# Designing an antibody Fv against a RelE/ParE family toxin

How does a binder grip a surface where charged and oily side chains lie side by side? Burying a charge costs energy unless a partner replaces the surrounding water, whereas hydrophobic groups benefit from being covered. This site on a type II toxin-antitoxin system RelE/ParE family toxin from Phenylobacterium presents both kinds of chemistry.

Target sequence: MSWEVRRTRRAEADLVDIWIYIAADSPAAAERVILKLEAAEGRLAEFPEMAPLREDLLPGVRAWAVGDYLIFYRVEPDAVEILRILHGARDLDDLIGG

Starting Fv: VH: EVQLQQSGAELVRAGSSVKMSCKASGYTFTDHFMNWVKQRPGQGLEWIGYIFPGSGGTKYNEKFKGKTTLTVDKSSSTAYMQLRSLTSEDSAVYFCARIGHKLGSEFMDYWGQGTTLTVSS VL: DIQMTQTTSSLSASLGDRVTISCRASQDTFDDLNWYQQKPDGTVSLLIYYTDKLQSGVPSRFSGSGSGTDYSLTISNLEQEDIATYFCQQEFSPPFTFGGGTKLEIK

None of these binders has been made or assayed, so every structure and binding effect is a prediction. Numbering is sequential along each chain rather than by an antibody scheme. Binder residues are marked heavy or light, and unmarked residues belong to the target.

In the starting model, light D28 and light D31 form salt bridges with R32, light D32 with K36, heavy E106 with R43, and heavy K59 with E46, all on the target's helical surface. Heavy-chain aromatics cover the loop residues F47 and M50. Each step is compared with the baseline, the best design so far.

## The heavy-chain aromatics and their surroundings

Step 1. What happens when heavy E106T, light Y50W and light F96Y are made together?

Prediction: The variant scores far below the baseline and is dropped. Originally, heavy E106 pairs with R43 and rests against W64, light Y50 hydrogen-bonds to K36, and light F96 grazes R43. The variant cannot be placed reliably on the target. Threonine cannot supply glutamate's negative charge, a plausible cost, but either enlarged aromatic could also be responsible.

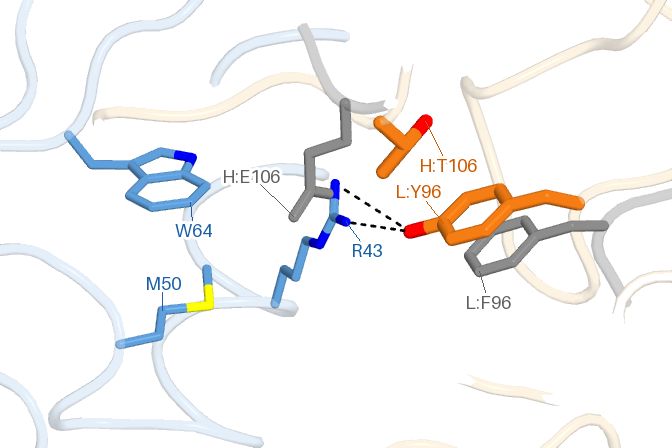
Heavy E106T and light F96Y are shown with R43, M50 and W64, with old side chains gray, new ones orange and target residues blue. Here and below, any dashes link polar atoms that lie close in one sampled model; the text follows the consensus of the predictions, so the two can differ.

Step 2. How does the design fare with heavy Y50W and heavy F52M in CDR-H2, plus light D28T in CDR-L1?

Prediction: It underperforms badly in silico, so the baseline stays. Heavy Y50 lies against R43 and F47, heavy F52 covers F47, E49 and M50, and light D28 pairs with R32. The changes alter packing surfaces and remove a charge at once, leaving no trustworthy model of the complex.

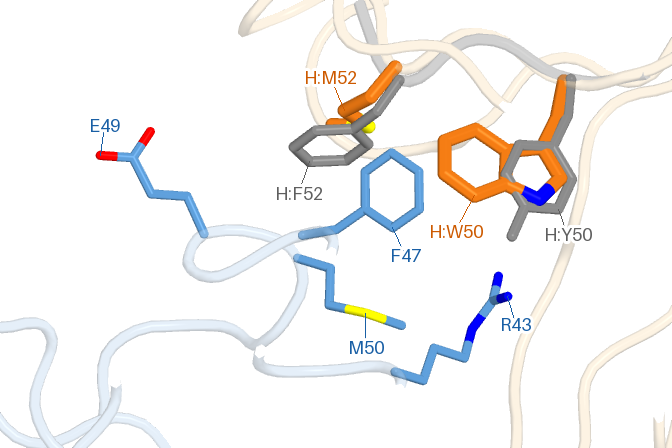
Heavy F52M and heavy Y50W are laid onto the earlier design's pose beside R43, F47, E49 and M50.

Step 3. What does heavy Y50W do alone?

Prediction: It is predicted to weaken binding greatly and is discarded. The binding geometry is again uncertain, but tryptophan's larger ring may not fit where tyrosine meets R43 and F47. This change could account for step 2, although that does not show its companions there to be harmless.

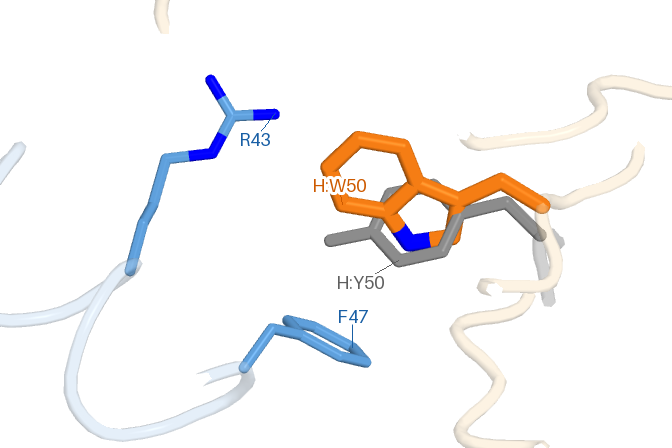
Heavy Y50W is shown with R43 and F47.

## CDR-H3 and neighbouring loops

Step 4. What follows from heavy L103R, which puts a positive charge in CDR-H3?

Prediction: The designs come out about level, and leucine stays. Leucine only brushes G67, and arginine only brushes A65 and G67, while light F92 gains packing against K36. With so little contact, the flexible arginine can probably keep its charge in water.

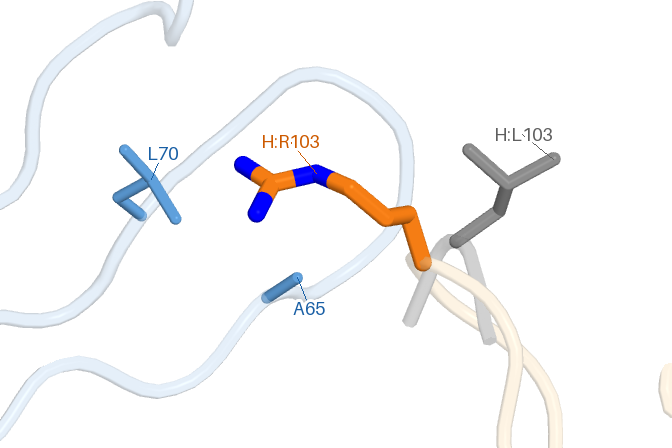
Heavy L103R is shown with A65 and L70.

Step 5. How does light E91T, which removes a negative charge from CDR-L3, affect the design?

Prediction: Predicted affinity is much higher, and this becomes the baseline. Neither side chain makes a lasting contact with the target, so contacts do not explain the gain. One possibility is that glutamate is partly buried without a partner, a cost that small, neutral threonine avoids.

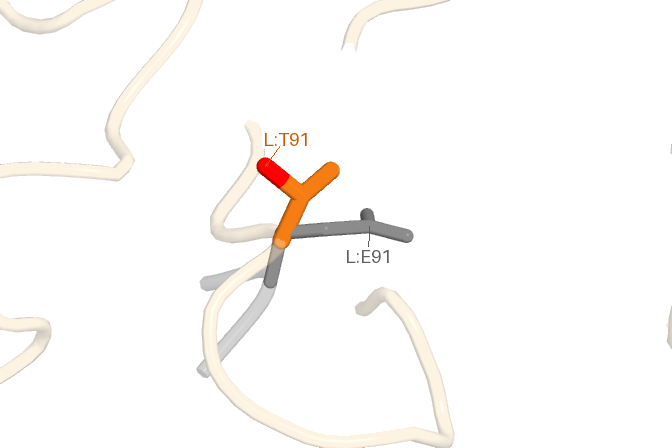
Light E91T is shown with no target residue near enough to draw.

Step 6. What is the effect of light Y50V in CDR-L2?

Prediction: The variant comes out behind, and tyrosine is retained. In the current baseline, light Y50 just reaches K36 and G67, whereas the shorter valine makes no consistent contact. Even glancing coverage by the ring may be useful.

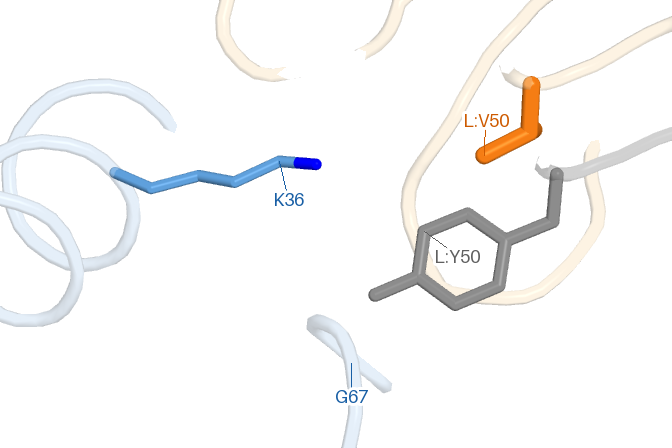
Light Y50V is shown with K36 and G67.

Step 7. What about combining heavy F33I in CDR-H1 with heavy L103M and heavy E106D in CDR-H3?

Prediction: The combination scores below the baseline and is set aside. Heavy F33 packs against F47 and M50, but isoleucine merely skims R43 and M50. Heavy D106 keeps the R43 salt bridge yet loses glutamate's contact with W64, and heavy M103 grazes G67 as leucine does. Reduced packing is a likely cause: keeping a residue's charge or hydrophobicity need not keep its reach.

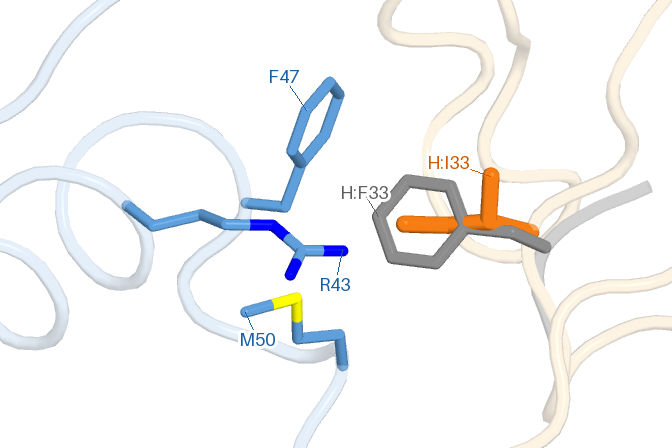
Heavy F33I is shown with R43, F47 and M50.

## Around target E46 and F47

Step 8. How does the interface respond to light P94W in CDR-L3?

Prediction: The change is predicted to strengthen binding and is carried forward. Proline has no stable contact, while tryptophan lies against R43, E46 and F47. Light T91 and light F92 gain backbone hydrogen bonds to R43, and heavy Y50 loses its hydrogen bond to that residue. Heavy K59 trades its E46 salt bridge for packing against F47. The gains appear to outweigh the losses, perhaps because a broad ring can cover the carbon stems of charged residues as well as an aromatic neighbour.

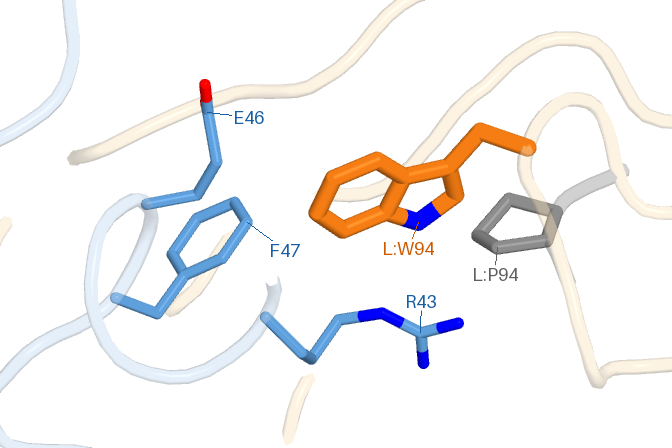
Light P94W is shown with R43, E46 and F47.

Step 9. What comes of heavy F33M, heavy G57W and heavy L103R, one in each heavy-chain CDR?

Prediction: Predicted affinity is lower, and the baseline holds. Heavy W57 packs against F47, which glycine hardly reaches, and hydrogen-bonds to the E46 backbone. Heavy R103 replaces faint contacts with hydrogen bonds to the G67 backbone and a salt bridge to D68. Heavy Y50 and heavy K59 regain their polar contacts.

Against this, heavy M33 only grazes F47 where phenylalanine covers F47 and M50. Heavy Y50 also loses F47, and heavy F52 loses E49 and M50. Poorer coverage of this loop may outweigh the new bonds, though no single change is isolated.

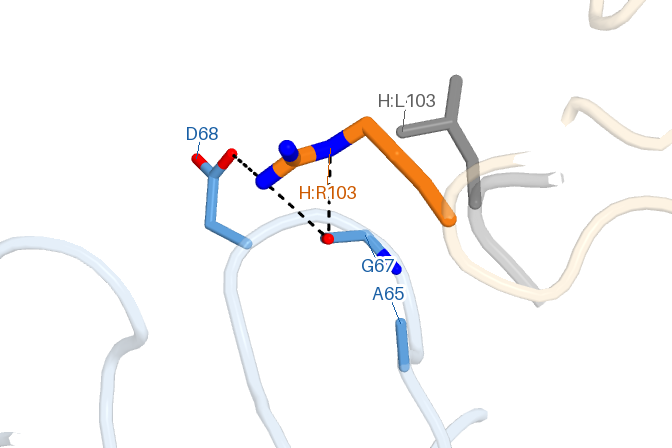
Heavy L103R is shown with A65, G67 and D68.

Step 10. What if heavy G57W is instead joined by heavy H101Q and heavy K102Y in CDR-H3?

Prediction: This variant outperforms the baseline in silico and replaces it. Heavy W57 again hydrogen-bonds to the E46 backbone and here packs against both E46 and F47, while heavy K59 recovers its E46 salt bridge. Heavy Q101 rests on W64 as histidine does, and neither residue at heavy position 102 steadily engages the target.

Heavy Y50 and heavy F52 lose the same packing as in step 9, so those losses alone cannot explain that result. Keeping heavy F33 may make the difference, but the CDR-H3 changes differ too, and the credit belongs to the set.

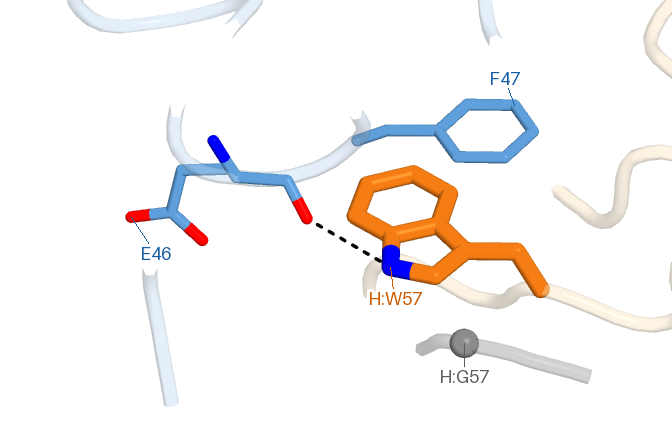
Heavy G57W is shown with E46 and F47.

## The helical face and the G67 loop

Step 11. What does light S93A do in CDR-L3?

Prediction: Modelled affinity is essentially unchanged, and serine remains. Serine lightly touches R43 and alanine has no persistent contact, which suggests that the hydroxyl contributes little.

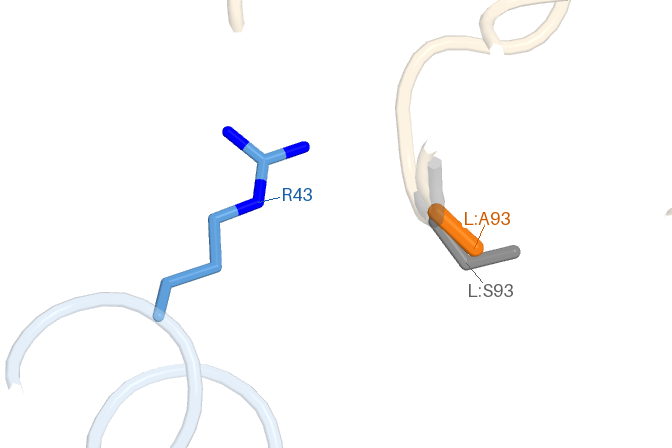
Light S93A is shown with R43.

Step 12. How does light F30D, an acid in place of a CDR-L1 ring, compare?

Prediction: It falls far behind and is not kept. Light F30 spreads across R32, L35 and K36 and makes a backbone hydrogen bond to K36. With aspartate, no dependable placement emerges. An acid might seem suited to these basic residues, but they already have aspartate partners, and the ring probably supplies nonpolar cover that another charge cannot.

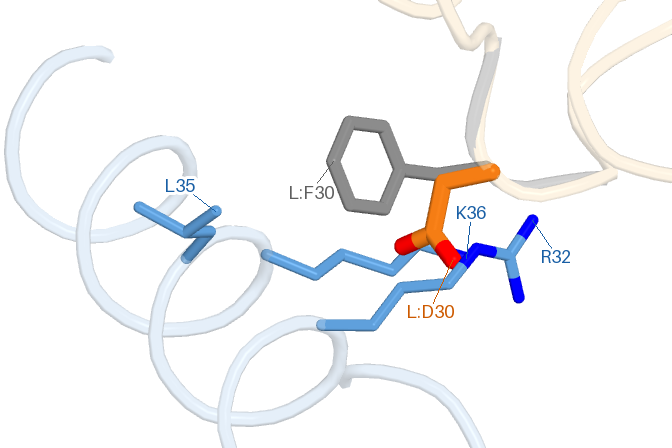
Light F30D is laid onto the earlier design's pose beside R32, L35 and K36.

Step 13. What happens with heavy L103W in CDR-H3?

Prediction: The variant scores far below the baseline, so leucine stays. By now, heavy L103 packs against G67 and shares a backbone-to-backbone hydrogen bond with it. Tryptophan keeps both and adds packing against A65, so the contacts do not explain the drop. Its rigid bulk might strain the loop in a way that flexible arginine, tolerated in step 4, does not.

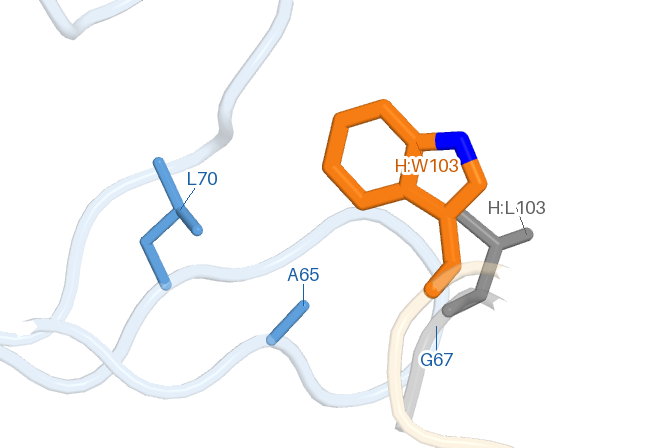
Heavy L103W is shown with A65, G67 and L70.

Step 14. Where does light W94N in CDR-L3 leave the design?

Prediction: Predicted affinity is much lower, and tryptophan is retained. The ring presses against R43 and E46, while asparagine scarcely reaches E46. Heavy W57 also loses its hold on E46, and heavy F52 loses F47. New packing by heavy Y50 on F47, heavy F52 on M50 and heavy W57 on target W3 apparently fails to compensate. Together with step 8, this suggests that a large ring here both covers the helix and helps position neighbouring contacts.

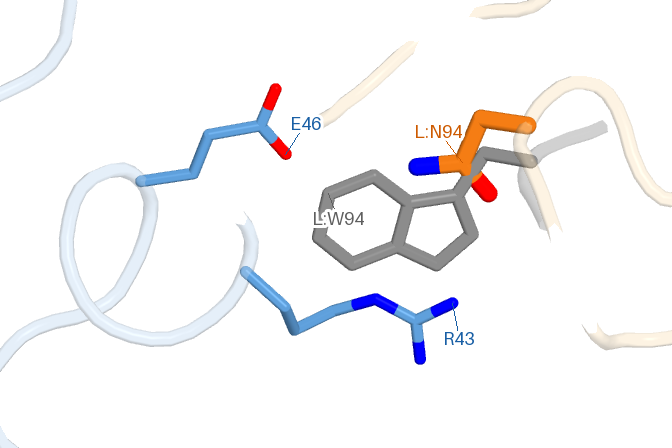
Light W94N is shown with R43 and E46.

Step 15. What is the combined effect of heavy F33E, heavy L103M and light T91Q?

Prediction: The set is predicted to weaken binding sharply and is dropped. In the baseline, heavy F33 meets F47, heavy L103 holds G67, and light T91 makes a backbone hydrogen bond to R43. The variant's contacts are too uncertain to describe. A charge beside hydrophobic F47 is one suspect, and the return of a longer side chain at light position 91 is another.

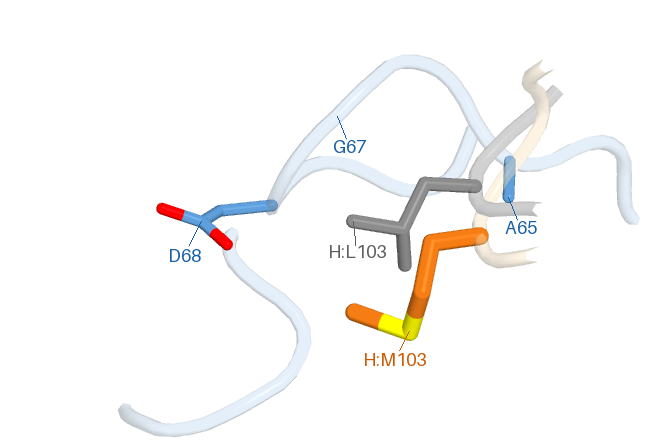
Heavy L103M is laid onto the earlier design's pose beside A65, G67 and D68.

## The whole interface

The best design comes from step 10 and scores far above the start in silico, with a confidently modelled interface. It carries light E91T, light P94W, heavy G57W, heavy H101Q and heavy K102Y.

Final Fv: VH: EVQLQQSGAELVRAGSSVKMSCKASGYTFTDHFMNWVKQRPGQGLEWIGYIFPGSGWTKYNEKFKGKTTLTVDKSSSTAYMQLRSLTSEDSAVYFCARIGQYLGSEFMDYWGQGTTLTVSS VL: DIQMTQTTSSLSASLGDRVTISCRASQDTFDDLNWYQQKPDGTVSLLIYYTDKLQSGVPSRFSGSGSGTDYSLTISNLEQEDIATYFCQQTFSWPFTFGGGTKLEIK

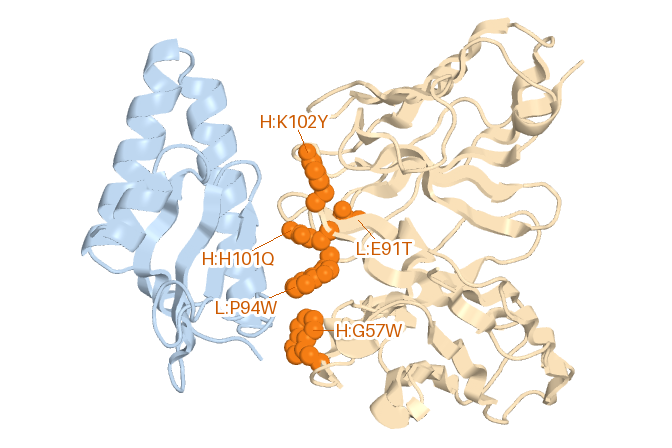
The final complex shows the target in pale blue, the binder in pale orange and side chains that differ from the start as orange spheres.

The predictions favor matching the target's helical charges: acids at light 28 and 31 for R32, light 32 for K36 and heavy 106 for R43, with lysine at heavy 59 for E46. They also favor aromatic cover, most clearly light F30 over R32, L35 and K36, and light W94 over R43 and E46. Light F92 and light F96 extend that cover, while heavy F33, heavy F52 and heavy W57 surround F47 and heavy Q101 meets W64, although their individual contributions are not isolated. Small, neutral threonine suits light 91, and leucine suffices at heavy 103 beside G67.

The predictions disfavor tryptophan at heavy 50 or heavy 103, small polar residues at light 30 or light 94, valine at light 50, and glutamate at light 91. Every combination that replaces heavy F33 also falls behind. On this surface, they favor charges that have a partner and rings that have room to pack.